A tryptophan on a helix near the N terminus was the landmark of this site on a DUF6455 family protein from Sulfitobacter sediminilitoris. The rest of the mostly helical site mixed hydrophobic side chains with arginines and acidic residues. The binder was a 120-residue nanobody.

Target sequence: MGPSMSEDWIRRFDERMALWRSMRSVTGAELAYGRHSKDVQEDIRKGIITCHECSATRACRLWLADAAQGTPPPFFCPNRERFIRLSEMASVH

Starting nanobody: QVQLQESGGGLVQAGGSLRLSCAASGSDFFIIKTDWDRQAPGKQRELVATITSSGSTKYADSVKGRFTISRDNAKNTVYLQMNSLKPEDTAVYYCNALVIDLSGSRENYWGQGTQVTVSS

Here is the predicted structure of the unmutated complex.
């Protein structure tokens, strides 16, 4: 069995990934399931890490509760520019 | 569809050093935590060292000051530098990676293990 730091760390990680997925959905930044270039994969990886380390999660939950689909990402979000980039990629396809 | 390959194990005299490697391959994956575990015959598997995607590390008390975990992102490889080895470090060493896909779903992957034997 791994140590207890694994359980707490994993729980926190799962909570942050729920916010990551919700923000991608609301902002239109979901890319199709499948292969992506290495640059896109790296951009997504950085986005996931940024959400995992984010200190604005309370503001994020409140914003998500009221945001309509297609809403641009909020100014407090450290992934704001990334969600804009990803949503532009999704609309071209 | 992540594959982990450990290497670097072997036989070494007490006081010696080894560097273990855990190389990851596959497509559309991100490693966010890598652990080195070890299991000696007749003993429970124990965590030796952890490194996260943010660079945070943790070590078992029995190896602090002697072992160093590190990562080379360009090579998708995590290392365990083992110095001042003791006979009680003799074990099979496993790497374990917590991997996420592009959707953020997670899965653990294990390597096959590499034997480290420290003789007195």
């Amino acid at each position: 069995m791994g140590p207890s730091m694994s359980e707490d760390w994993i729980r926190r990680f799962d909570e942050r990934m729920a916010l990551w997925r919700s923000m991608r959905s609301v902002t239109g930044a979901e890319l199709a399931y499948g292969r992506h270039s290495k640059d896109v994969q790296e951009d997504i990886r950085k986005g996931i890490i940024t959400c995992h380390e984010c200190s604005a999660t309370r503001a994020c939950r409140l914003w998500l509760a009221d945001a309509a689909q297609g809403t641009p990402p909020p100014f407090f979000c450290p992934n704001r520019e990334r969600f804009i980039r990803l949503s532009e990629m999704a609309s071209v396809h | 569809q992540v594959q982990l390959q450990e290497s670097g194990g072997g036989l070494v005299q007490a006081g010696g050093s080894l560097r273990l490697s855990c190389a990851a391959s596959g497509s559309d994956f991100f490693i966010i935590k890598t652990d080195w575990d070890r299991q000696a015959p007749g003993k429970q598997r124990e965590l030796v060292a952890t490194i996260t995607s943010s660079g945070s590390t943790k070590y078992a008390d029995s190896v602090k000051g002697r072992f160093t975990i590190s990562r080379d992102n360009a090579k998708n490889t995590v290392y365990l530098q083992m110095n001042s080895l003791k006979p009680e470090d003799t074990a099979v060493y496993y790497c374990n990676a917590l991997v996420i896909d592009l959707s953020g779903s997670r899965e653990n992957y294990w390597g096959q293990g590499t034997q480290v034997t420290v003789s007195s």

All structures were computed, and each effect on binding was judged from a predicted interface, not measured. Numbering runs sequentially along each chain, without an antibody scheme, and residues are the nanobody's unless marked as the target's.

## Candidate 1

Under F30E/L98D, predicted affinity moved downward. F30 in CDR1 had rested against target Q41 and R45, and L98 in CDR3 against target W9, the landmark tryptophan. The mutant could not be placed reliably. Burying carboxylates in place of hydrophobic groups was probably costly, though neither mutation could be blamed separately.

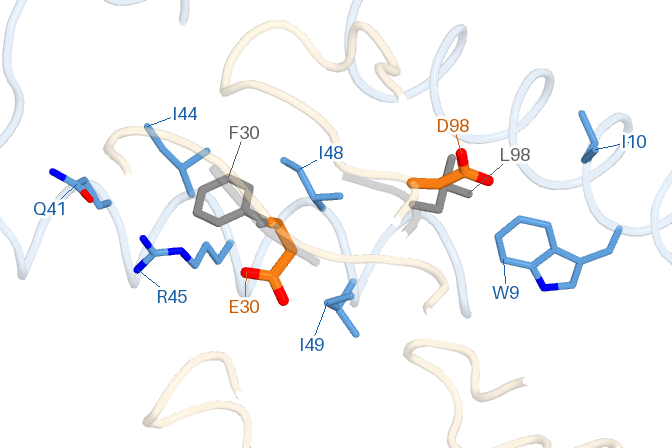
F30E/L98D near target W9, Q41 and R45, with old side chains gray, new ones orange and target residues blue. Only one of the repeated predictions is pictured each time, with dashes for its possible hydrogen bonds; a bond that most other predictions lack is treated as absent in the text.

## Candidate 2

F30Q did essentially nothing to predicted binding, and the starting design was retained. In a shifted pose, glutamine lay against target R45 and I49. D28 gained a salt bridge to target R45, while L102 lost its backbone hydrogen bond to target R24, changes that may have offset each other.

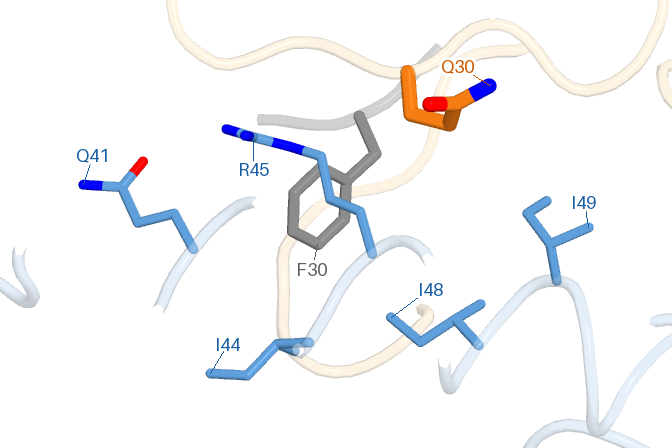
F30Q beside target Q41, R45 and I49.

## Candidate 3

With D35Y/L102M, modelled affinity fell. D35 had only grazed target S6, whereas L102 had nestled against target H36, Q41 and I44. No dependable complex emerged to show whether the bulky tyrosine or the flexible methionine was responsible.

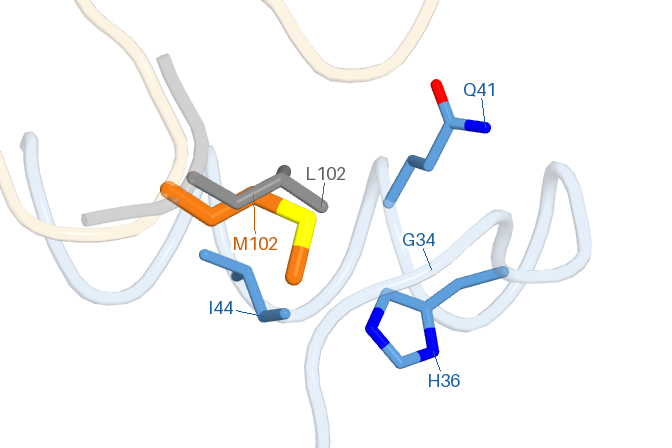
L102M near target H36, Q41 and I44.

## Candidate 4

The nanobody with I32R/K58D was a weaker predicted hit than the running best. I32 had contacted target W9 and F13, and K58 in CDR2 had touched target M5. The new charged groups may have suited these nonpolar partners poorly, but their positions were uncertain.

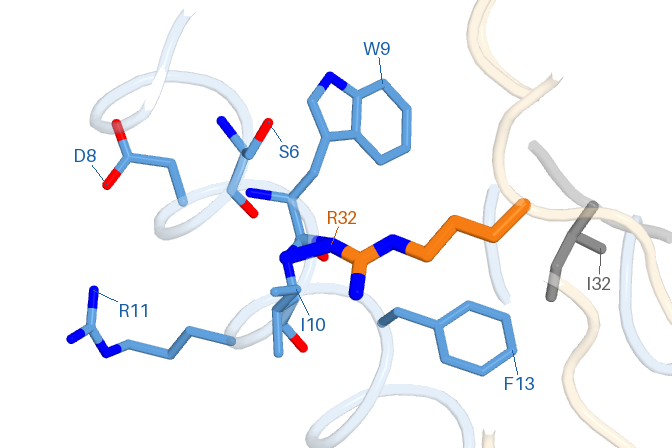
I32R near target W9, I10 and F13.

## Candidate 5

In silico, S103E/S105W was expected to raise affinity, and it became the running best. S103 had made a backbone hydrogen bond to target R21, and its replacement formed a salt bridge with target R24. Tryptophan lay against target R21, which S105 had scarcely reached. Carboxylates and aromatic rings both complement arginine, so the pair plausibly outweighed the loss of the backbone bond between L102 and target R24.

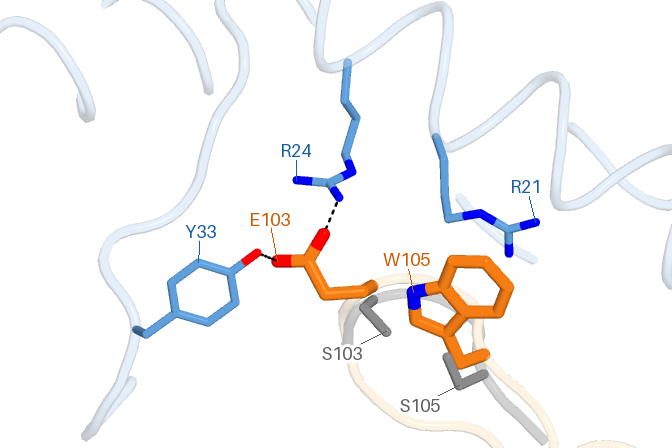
S103E/S105W with target R21, R24 and Y33.

## Candidate 6

Under D28L/D35S/S53L/D101Y, computed affinity dropped. L28 met target Q41, and L53 added target H52 to an existing contact with target I49, while S35 and Y101 found no lasting partner. The pose shifted, however, separating L98 from target W9, I100 from target I48 and E103 from target R24. The added packing apparently could not repay these CDR3 losses.

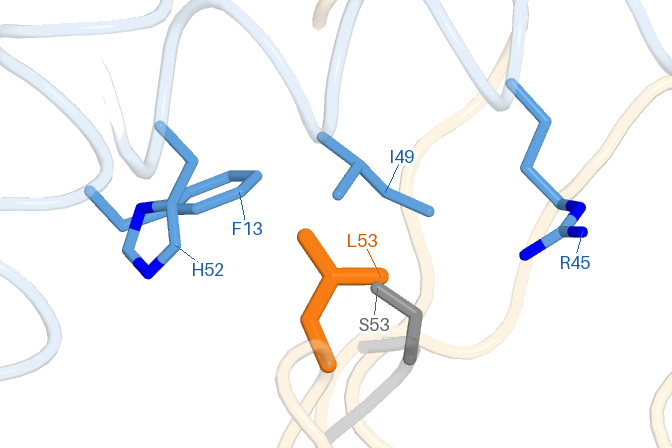
S53L beside target I49 and H52.

## Candidate 7

Relative to the running best, F30Y/L102Y/W105N reduced predicted binding. F30 had contacted target R45 and I48, L102 target H36 and I44, and W105 target R21. Losing the tryptophan's broad ring was one possible cause, but no trustworthy pose was available to support it.

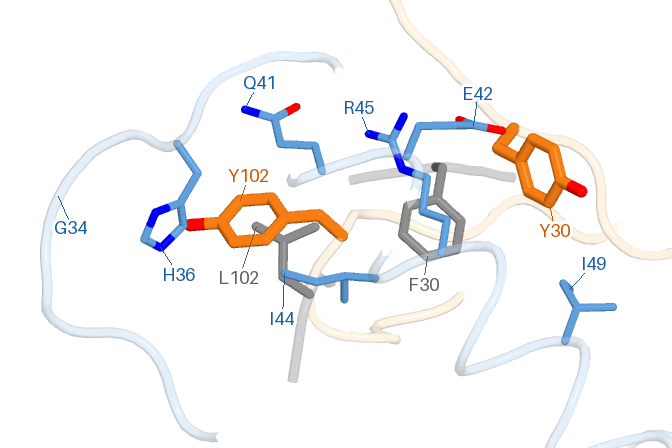
F30Y and L102Y near target H36, Q41, I44 and R45.

## Candidate 8

With L102Y alone, predicted affinity rose, and the mutation was kept. Tyrosine preserved leucine's contacts with target H36 and I44, added target Q41, and made backbone hydrogen bonds to target W20 and R24. Nearby, E103 traded its salt bridge for packing and a backbone bond with target R21, while G104 lost its own bond to that arginine. The loop seemed better seated, suggesting that candidate 7 had suffered from its other mutations or from the combination.

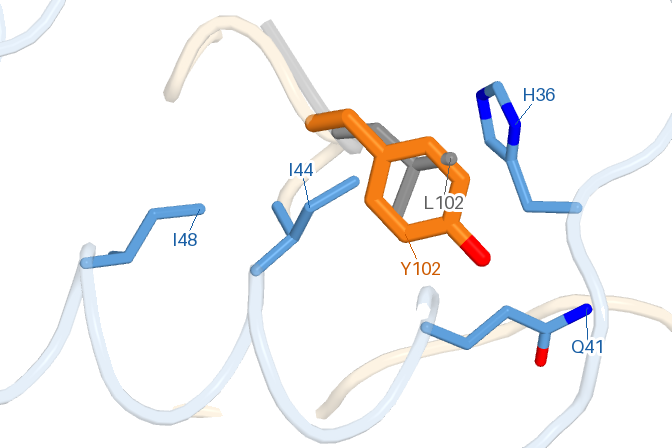
L102Y among target H36, Q41, I44 and I48.

## Candidate 9

The I100V/E103D variant was a stronger predicted hit and took over as the running best. The smaller valine stayed on target F13 but let go of target I48. Aspartate kept glutamate's contacts with target R21 and restored the salt bridge to target R24. That bridge may have helped, although neither mutation was tested alone.

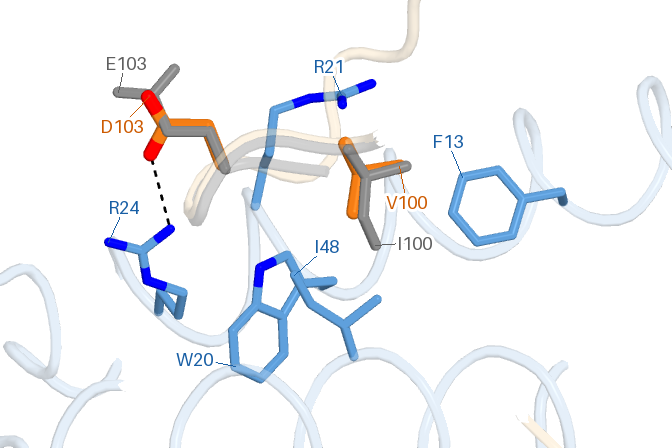
I100V/E103D with target F13, R21, R24 and I48.

## Candidate 10

In silico, Y102F/W105Y left affinity about the same, and it was not adopted. F102 retained the backbone bonds and packing and also reached target Y33. Y105 stayed against target R21 and added a hydrogen bond to it, while L98 lost target I10. The hydroxyl at 102 thus appeared dispensable, and a smaller ring at 105 adequate.

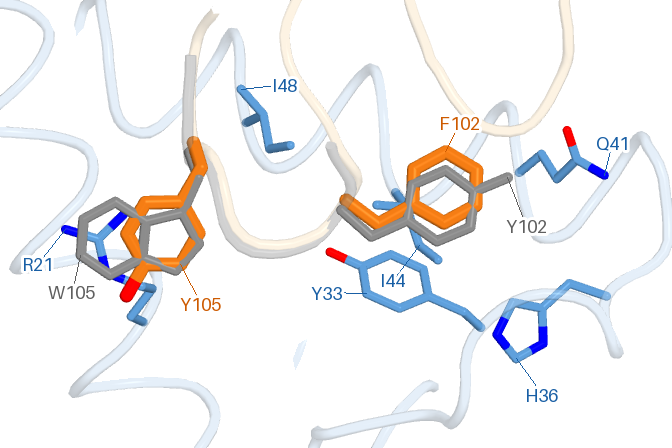
Y102F/W105Y near target R21, Y33, H36 and I44.

## Candidate 11

Under K33R/S54N/L98V/D103E, predicted affinity moved upward, and all four mutations were carried forward. N54 kept serine's hydrogen bond to target E53 and added packing there, and V98 held leucine's contacts with target W9 and I10. R33 remained on target W9 but lacked lysine's hydrogen bond to target S6. The salt bridge from 103 disappeared, as did the contact of T52 with target W9. These mixed changes did not readily explain the gain.

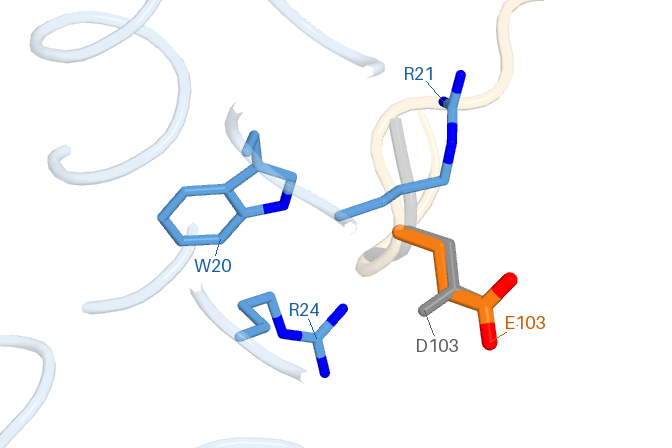
D103E beside target W20, R21 and R24.

## Candidate 12

D28M/N96S/Y102S improved modelled binding and became the running best. M28 had no consistent partner, and S96 only brushed target M5. S102 kept the backbone bonds to target W20 and R24 but gave up target Q41 and I44. F29 now covered those two residues and made a backbone bond to target R45, while S53 left target I49. Removing the large ring may have let CDR1 take over this patch.

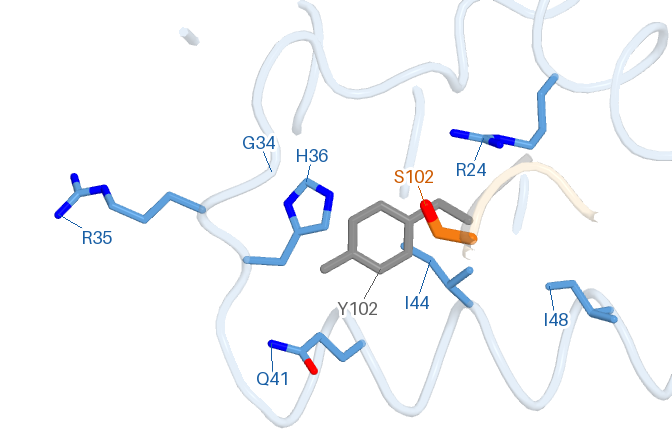
Y102S near target R24, H36, Q41 and I44.

## Candidate 13

With I32S/A97Y/W105S/R106T, predicted affinity fell sharply. The nanobody adopted a different pose, in which S32 hardly reached target F13, isoleucine's former partner, and neither Y97 nor S105 held a contact. R106 had lain across target I10, F13 and D14, forming a salt bridge with the last; threonine instead hydrogen-bonded to target R21. Shortening several interface side chains together probably removed too much support.

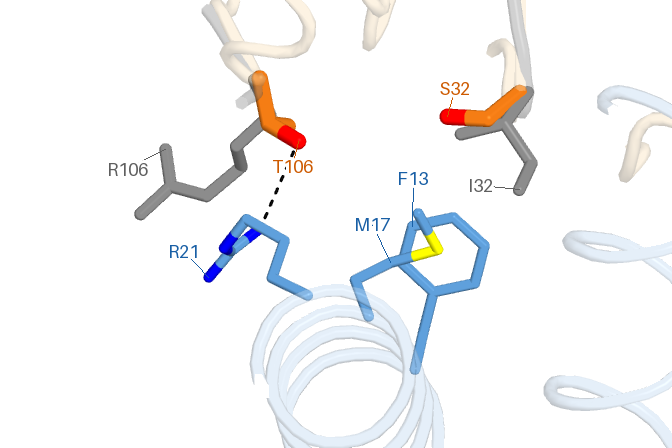
I32S and R106T near target F13, M17 and R21, with the old binder laid onto the new pose.

## Candidate 14

The nanobody with R106G was a far weaker predicted hit than the running best. Glycine supplied neither arginine's packing nor its salt bridge. As the pose shifted, K58 gained target M5, but D35 and V98 lost it, and V98 also left target W9. This single mutation suggested that R106 anchored the loop, its long chain covering hydrophobic surface while its charged tip paired with target D14.

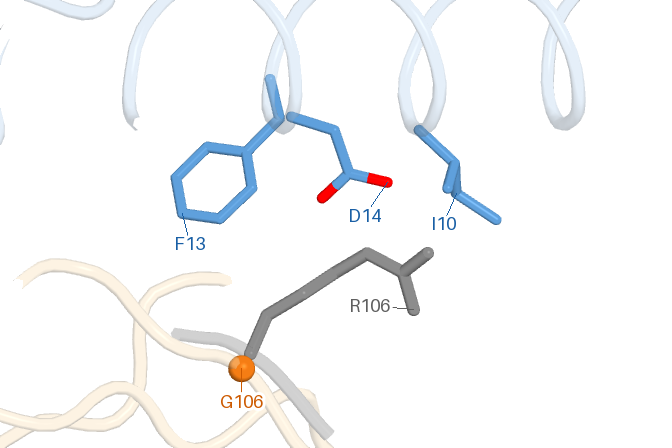
R106G with target I10, F13 and D14.

## Candidate 15

E103D/W105Y was not expected to alter affinity appreciably, so the running best stood. Aspartate added a salt bridge to target R24 and a hydrogen bond to target Y33, and tyrosine replaced tryptophan against target R21. G104 lost its backbone bond to that arginine. Extra polar contacts may have yielded little because they must compete with water.

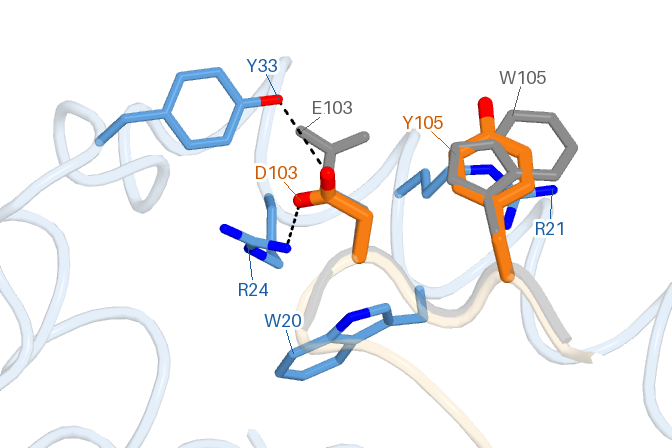
E103D/W105Y near target R21, R24 and Y33.

## Candidate 16

Under S102G/N108L, computed affinity hardly moved, and the pair was set aside. Glycine preserved the bonds to target W20 and R24, consistent with their needing only a backbone. L108 settled on target I10, which asparagine had merely skimmed, but R106 lost that contact, V98 lost target M5 and W110 lost target P3.

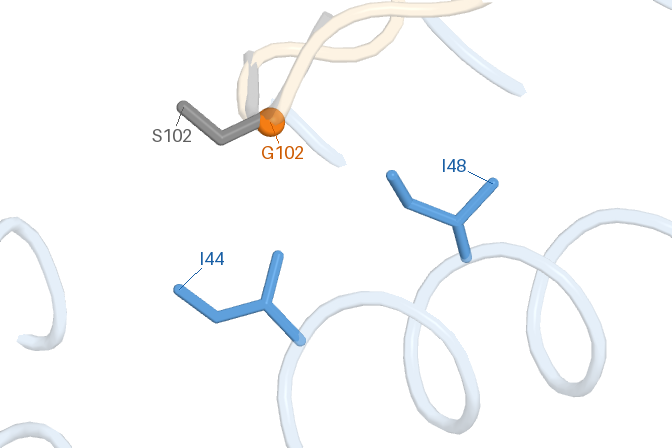
S102G with target I44 and I48.

## The resulting design

Candidate 12 was the overall best, with far better predicted binding than the start and a confidently modelled interface. It carried D28M/K33R/S54N/N96S/L98V/I100V/L102S/S103E/S105W.

Final sequence: QVQLQESGGGLVQAGGSLRLSCAASGSMFFIIRTDWDRQAPGKQRELVATITSNGSTKYADSVKGRFTISRDNAKNTVYLQMNSLKPEDTAVYYCSAVVVDSEGWRENYWGQGTQVTVSS

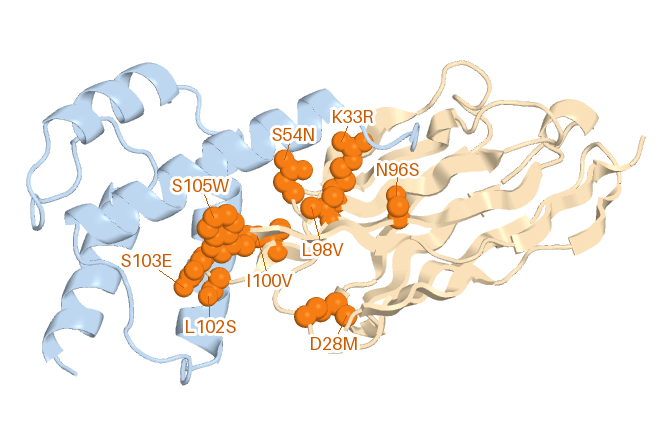
The whole final complex, with the target pale blue, the nanobody pale orange and side chains that differ from the start as orange spheres.

The predictions most clearly favored arginine at 106, spanning target I10, F13 and D14. They also favored an aromatic ring at 105 against target R21, either acidic residue at 103, and backbone hydrogen bonds from positions 102 to 104 to target W20, R21 and R24. Position 102 could be aromatic, or small when F29 covered target Q41 and I44.

Elsewhere, the favored designs placed aliphatic side chains at 32, 98 and 100 over target M5, W9, F13 and I48, and a hydrogen-bonding residue at 54 beside target E53. Position 30 accepted phenylalanine or glutamine against target R45 and I49. The predictions argued against shortening R106 and, less certainly because those mutations came in groups, against placing charges at 30, 32 or 98 or adding contacts that pulled CDR3 out of position.